# A minibinder for a Lutibacter NifB/NifX family protein

The target is a NifB/NifX family molybdenum-iron cluster-binding protein from Lutibacter, or possibly one domain of it.

Target sequence: MKTIITSTGNDTKSQFDLRFGRAPYFCLIDDNNLDEIEFHNNYFPYSNNKAGVSAAEKALNLKVGKIISGEFGHQAKEVLDNNNVQIVMINNENCTVAEIIDRLKNNENLSKLISN

Starting binder: SMSLVEQLKSLIYFAESGEKDIKKYFKGYKDDIKELKSFVKRLEKENISEKEQEKEVKSNEKIKSIISLILNARYVSLEDEEDNI

Backbone model:
């Protein structure tokens, strides 16, 4: 399963982007190997009034199980929820994608610790 | 490379950052977070090796249950703004 982190740029030094639908990049991470990192464009025209729904459909095409962002529109959340995608909301605008990945690594370590 | 105590504190911070949506998905989470905080404070006072700290986590079914609930929490907010229909 894979995880998306919304990003202002195309590397892990980039700032986390709070905007799910309007973030220019999706950082795609393999949940089974957190060092396997890809960046995908989240391009859409300015006249697209369905940026959140379009972004959710792109995320579904990437077969993700979890999305980490800060702000989701109602329709985007409904699309993701109907497809059993976990939404993780982070309100901290002053962190990098790399810092969020470090949190994911810590969570993986804790999950392994408690799984006998 | 965070210590186990630091990892548990980070988990607590993450859970509290999504407080509104977590309340929706498991009742009593405030009491559970308080219990996890107390457990972390005890680990700090014990001044024992990280391996012994791991054993204390593994042997405490309530603490493991709290950690599992936080790790698997799903956040959904319905009061956000429109997606530019």
């Amino acid at each position: 399963m894979k995880t998306i982190i919304t990003s202002t740029g195309n590397d892990t030094k980039s700032q986390f982007d709070l905007r799910f639908g309007r973030a220019p990049y999706f950082c795609l991470i393999d949940d089974n190997n957190l060092d396997e990192i890809e960046f995908h464009n989240n391009y859409f025209p300015y006249s697209n009034n369905k940026a959140g729904v379009s972004a959710a459909e792109k995320a579904l095409n990437l077969k993700v199980g979890k999305i980490i962002s800060g702000e989701f529109g109602h329709q985007a959340k409904e699309v993701l929820d109907n497809n059993n995608v976990q939404i993780v909301m982070i309100n901290n605008e002053n962190c990098t994608v790399a810092e969020i990945i470090d949190r994911l690594k810590n969570n993986e370590n804790l999950s392994k610790l408690i799984s006998n | 490379s965070m210590s186990l105590v630091e990892q548990l504190k980070s988990l607590i911070y993450f859970a509290e950052s999504g407080e509104k949506d977590i309340k929706k998905y498991f009742k009593g989470y405030k009491d559970d977070i308080k219990e996890l905080k107390s457990f972390v404070k005890r680990l700090e006072k014990e001044n024992i090796s990280e391996k012994e700290q791991e054993k204390e986590v593994k042997s405490n079914e309530k603490i493991k249950s709290i950690i599992s609930l936080i790790l698997n929490a799903r956040y959904v907010s319905l009061e956000d703004e429109e997606d530019n229909i």

All structures and binding effects here come from computation, not from experiment.

## Helix 1

Round 1. With F14Q installed, the design is predicted to be a superior binder. In binder helix 1, F14 lies against the target's V88 and I90, whereas Q14 hydrogen-bonds to target N107. The pose shifts: binder L71 gains a backbone hydrogen bond to target Q86 and binder R74 bonds to target N84, while binder S77 lets go of target K77 and M89. The benefit may come from the new amide, the repositioning, or both. This variant becomes the parent, the design that later mutations build on.

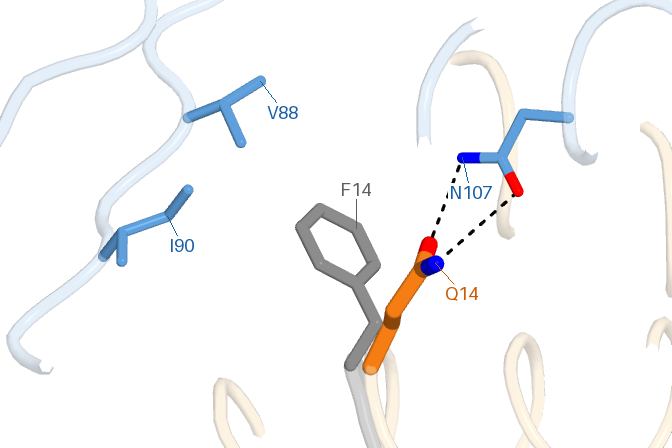
F14Q with target V88, I90 and N107, showing the old side chain in gray, the new one in orange and target residues in blue. Here and below, any dashes link polar atoms that lie close in one sampled model; the text follows the consensus of the predictions, so the two can differ.

Round 2. If the binder undergoes L8Y, its complex with the target is expected to form far less readily. The helix 1 leucine rests on target L110. Tyrosine also reaches target L113, and binder Y75 picks up target K77, but binder L4 loses its own contact with L113. The larger ring probably crowds a hydrophobic patch that the leucines already cover. L8 stays.

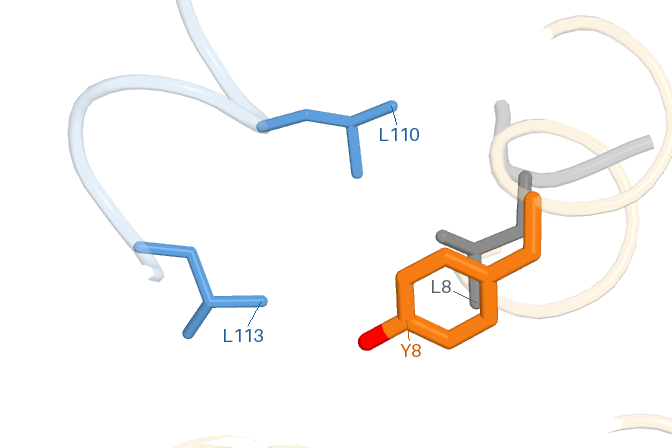
L8Y with target L110 and L113.

## Helix 4 and the adjoining strand

Round 3. Next to the parent, the N72E variant is predicted to bind worse. N72, in binder helix 4, only grazes target Q86, and glutamate finds no lasting partner. The pose moves, and the bond from binder R74 to target N84 disappears. The added charge seems to buy nothing while disturbing a neighbor, and the mutation is dropped.

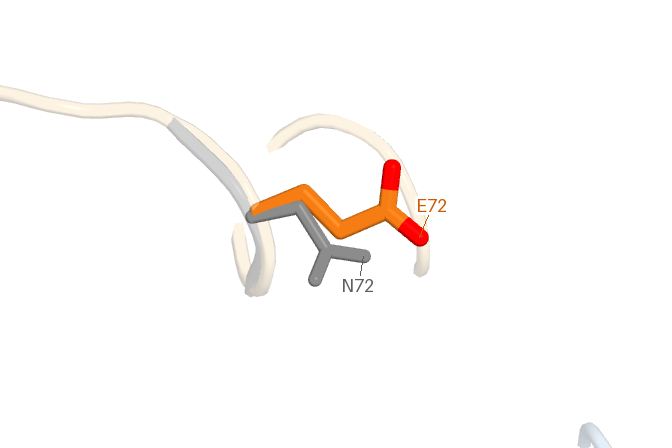
N72E, with the old binder overlaid on the new pose and no target residue near enough to draw.

Round 4. The computed verdict on L71F is greatly reduced binding. L71 in binder helix 4 nestles against target N107, L110 and S111, and its backbone bonds to target Q86. Phenylalanine keeps N107 and S111 but loses both L110 and the backbone bond. Although still hydrophobic, the rigid ring apparently cannot settle where the branched leucine does. L71 remains.

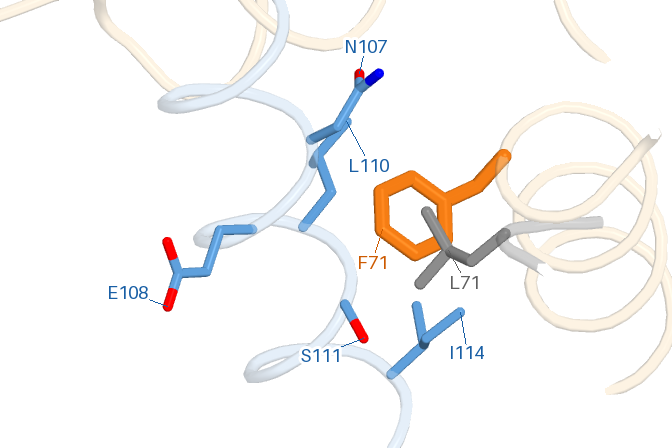
L71F with target N107, E108, L110, S111 and I114.

Round 5. With Y75L, the modelled binder holds the target much less firmly. Y75, on the binder's strand, leans on target I87, while leucine touches Q86 and V88 instead. The backbone bonds from binder L71 and A73 to target Q86 vanish, as does the bond from binder R74 to target N84. Tyrosine may therefore help position this whole stretch, and it is retained.

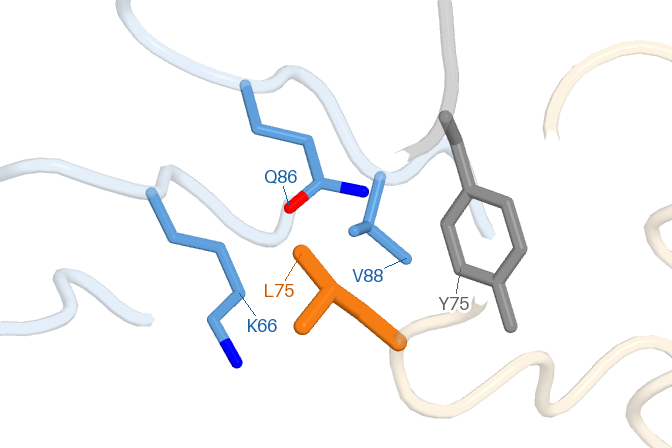
Y75L with target K66, Q86 and V88, the old binder overlaid on the new pose.

Round 6. Carrying A73S, the design is expected to prove an inferior binder. This binder loop position bonds to target Q86 through its backbone with either side chain. The hydroxyl adds no contact, and binder R74 next door loses target N84, perhaps through a small change in loop geometry. The parent keeps alanine.

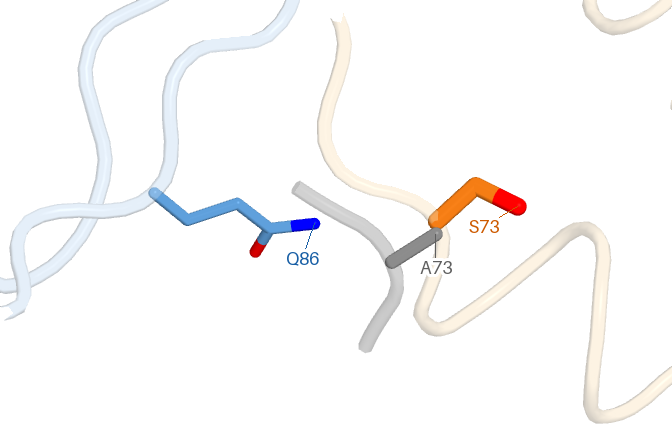
A73S with target Q86.

Round 7. If the binder takes on K64Q, the complex is predicted to form less readily. Both lysine and glutamine at this helix 4 position lie against target I114, yet the pose shifts and binder R74 again parts from target N84. Lysine's longer hydrocarbon stem or its charge could matter, but the local contacts do not settle the cause. K64 stays.

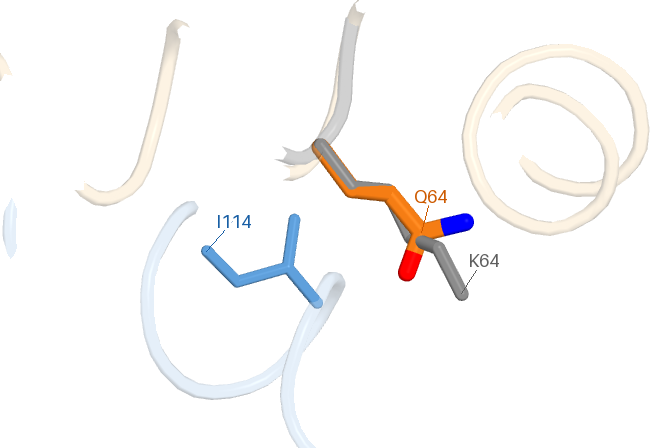
K64Q with target I114, the old binder overlaid on the new pose.

## Around the target's C-terminal helices

Round 8. Compared with the parent, the Q7N/E79A variant binds better in the prediction. In binder helix 1, N7 preserves the glutamine's packing against target N106 and L110 and adds a hydrogen bond to the N106 backbone. In the loop after the binder's strand, E79 has no stable contact, and A79 just brushes target M89 and R103. A shorter amide may suit the backbone's position, and removing an unpaired charge may help, but the pair's effects cannot be separated. Both mutations enter the parent.

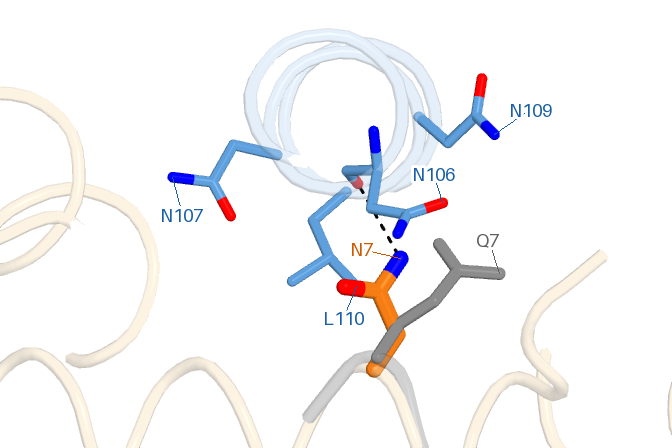
Q7N with target N106, N107, N109 and L110.

Round 9. For L71R, the predicted verdict is sharply reduced binding. Where the helix 4 leucine fits among target N107, L110 and S111 and bonds to Q86 through its backbone, arginine leaves the binder without a reliable pose. A long, charged side chain is probably hard to accommodate here. Together with L71F, this suggests a need for a compact aliphatic residue, and L71 is kept.

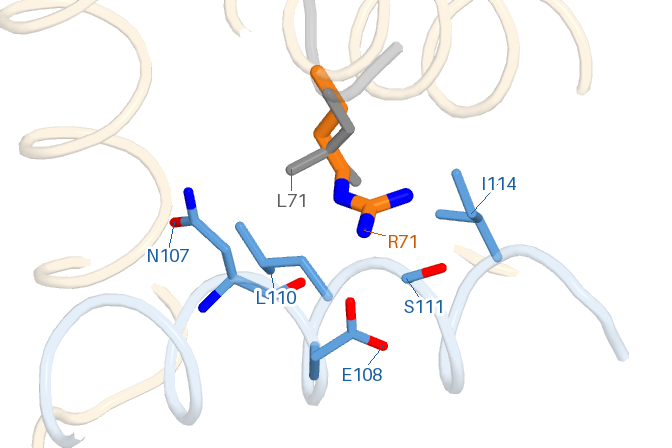
L71R with target N107, E108, L110, S111 and I114, the variant overlaid on the earlier design's pose.

Round 10. With K58Q, the binder is computed to hold the target more firmly. K58 in binder helix 3 sits against target L113. Glutamine maintains that packing and also hydrogen-bonds to the L113 backbone. Near the end of a helix, backbone groups often lack partners, which plausibly makes a neutral amide useful here. Q58 joins the parent.

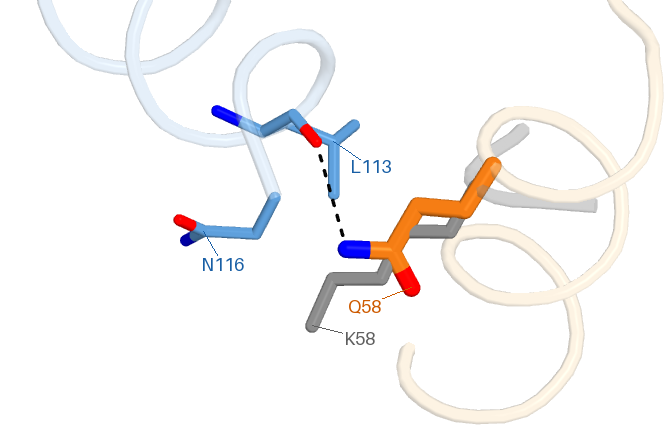
K58Q with target L113 and N116.

## The strand and the far end of helix 1

Round 11. With Y75F in place, the design is predicted to be a far inferior binder. In the current parent, strand residue Y75 hydrogen-bonds to target D81 and packs against D81 and I87. Phenylalanine moves over to target V88 and M89, and the pose shifts. Binder Q14 gains target R103, but binder N7 loses its bond to target N106, and binder R74 loses its bonds to target N84 and the I87 backbone. Since neither leucine nor phenylalanine substitutes well, the hydroxyl probably helps anchor the strand. Y75 stays.

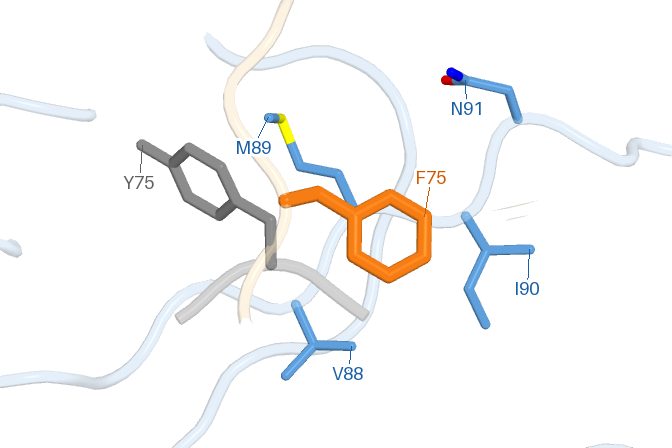
Y75F with target V88, M89, I90 and N91, the old binder overlaid on the new pose.

Round 12. Should the binder undergo D21Y, the complex is expected to form much less readily. Neither side chain at this helix 1 position keeps a contact with the target. Nevertheless the pose changes: binder R74 and V76 lose their backbone pairing with target I87, and V76 leaves target V88. New contacts from binder R74 to target Q86 and binder S77 to target K77 apparently fail to compensate. The effect seems indirect, and D21 is retained.

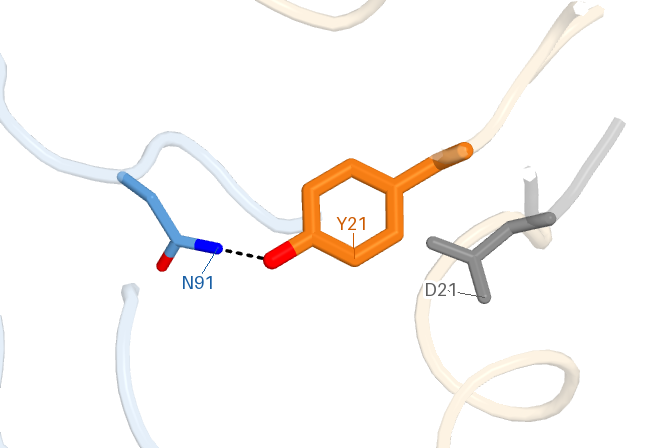
D21Y with target N91.

Round 13. Set beside the parent, the modelled S17W variant binds worse. S17 in binder helix 1 has no persistent target contact, and even tryptophan merely skims target N91. Binder L78 gains a contact with target I68, so the contacts do not explain the decline. The mutation is discarded.

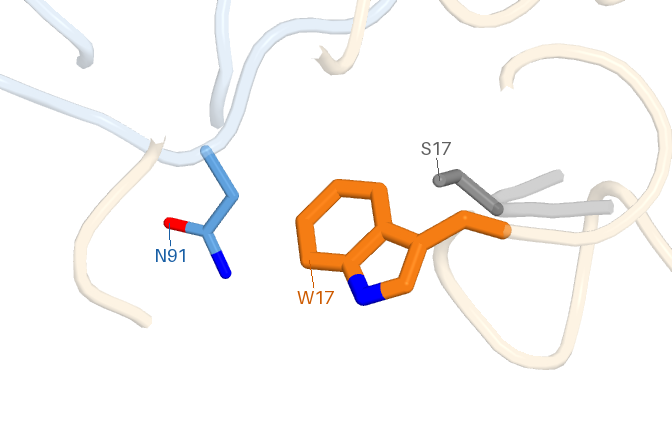
S17W with target N91.

Round 14. The expected result of G18N is heavily reduced binding. Neither residue at this helix 1 position engages the target steadily, but the pose shifts. Binder N7 loses its bond to target N106, and binder R74 its bonds to target N84 and I87. Glycine may leave room that the binder needs to seat its helix and strand together. G18 remains.

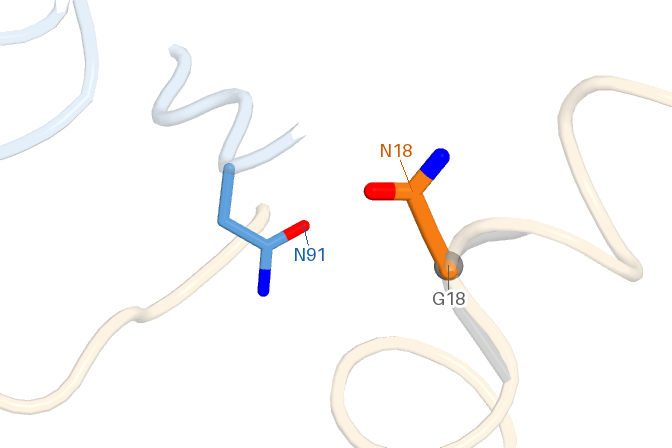
G18N with target N91, the old binder overlaid on the new pose.

Round 15. With L78D, the binder is predicted to grip the target far less firmly. L78, just past the binder's strand, fits among target V88, I90, R103 and L104, while its backbone bonds to M89 and R103. Aspartate holds none of these. The pose moves, and binder R74 and Y75 lose their hydrogen bonds, though binder Q14 and R74 pick up packing on target R103 and Q86, respectively. A carboxylate probably cannot tolerate this largely hydrophobic site, even with R103 nearby. L78 stays.

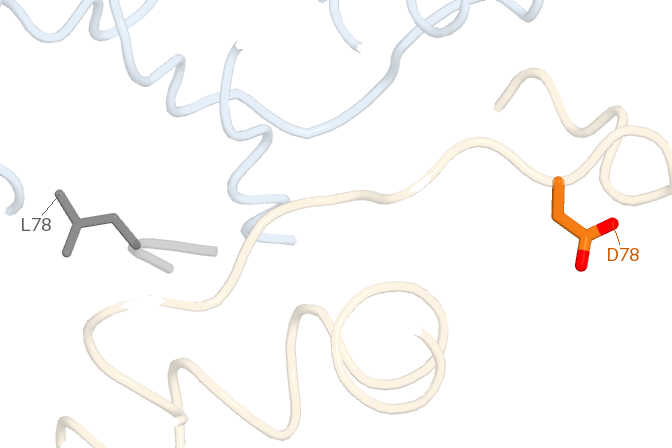
L78D, with the old binder overlaid on the new pose and no target residue within drawing range.

## The N terminus and helix 3

Round 16. With M2L installed, the design is computed to be an inferior binder. Both residues touch target N106 from the binder's N-terminal loop. Farther away, binder Y75 stops packing against target D81 and binder L78 against target L104, although the contacts do not reveal why. M2 is kept.

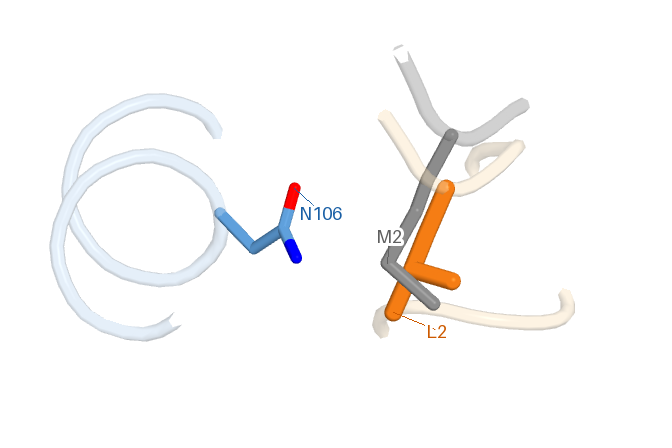
M2L with target N106.

Round 17. If the binder undergoes Q58W, the complex is predicted to form far less readily. Q58 in binder helix 3 packs against target L113 and bonds to its backbone. Tryptophan gives up both and touches target N116 instead. The ring is probably too bulky to sit where lysine and glutamine fit, so Q58 remains.

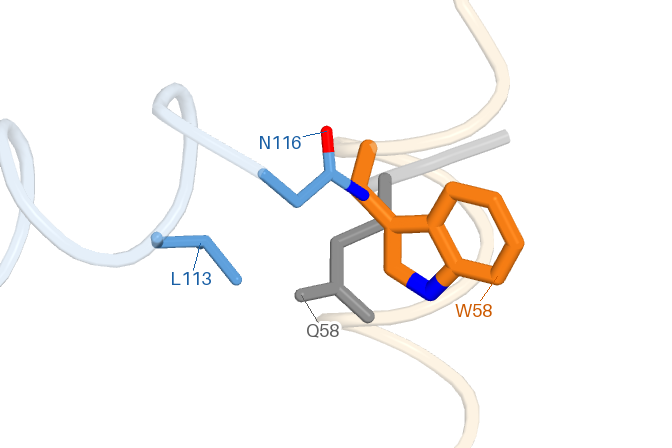
Q58W with target L113 and N116.

## What this target wants from a binder

The best design carries Q7N/F14Q/K58Q/E79A. It is predicted to bind far better than the starting binder, with a confidently modelled interface.

Final binder: SMSLVENLKSLIYQAESGEKDIKKYFKGYKDDIKELKSFVKRLEKENISEKEQEKEVQSNEKIKSIISLILNARYVSLADEEDNI

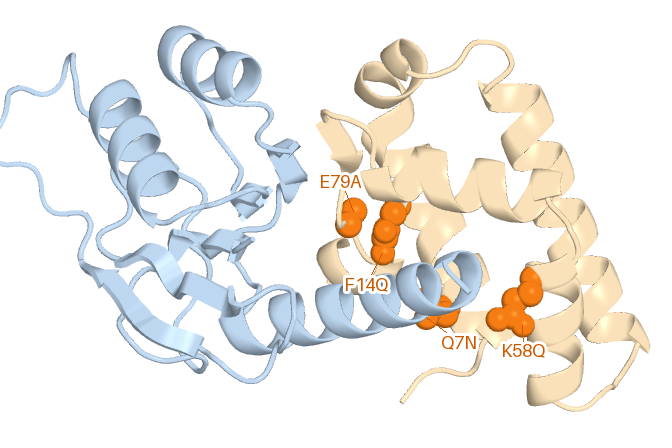
The final complex, with the target in pale blue, the binder in pale orange and side chains that differ from the start as orange spheres.

The predictions favor aliphatic packing on the target's C-terminal helices. Binder L8, L11 and L71 cover target L110, binder L4 and V57 meet L113, and binder I67 and the stem of K64 meet I114. Around this patch they favor neutral amides: binder Q14 for target N107, and binder Q58 for the L113 backbone. Binder N7 bonds similarly to the N106 backbone, though its benefit is seen only together with A79.

They also favor an intact strand pairing, with the backbones of binder R74, V76 and L78 bonded to target I87 and M89. Position 75 appears to need tyrosine, able to bond to target D81, and position 78 a hydrophobic side chain for the site formed by target V88, I90 and L104. The bond from binder R74 to target N84 is lost in many of the variants predicted to be weaker.

The changes to avoid, by these predictions, are aromatic rings at binder positions 8, 58 and 71, and charge at 71 or 78. Binder S17, G18, D21, N72 and A73 are also best left as they are, since a larger side chain at each lowers predicted binding, even where the original makes little or no contact.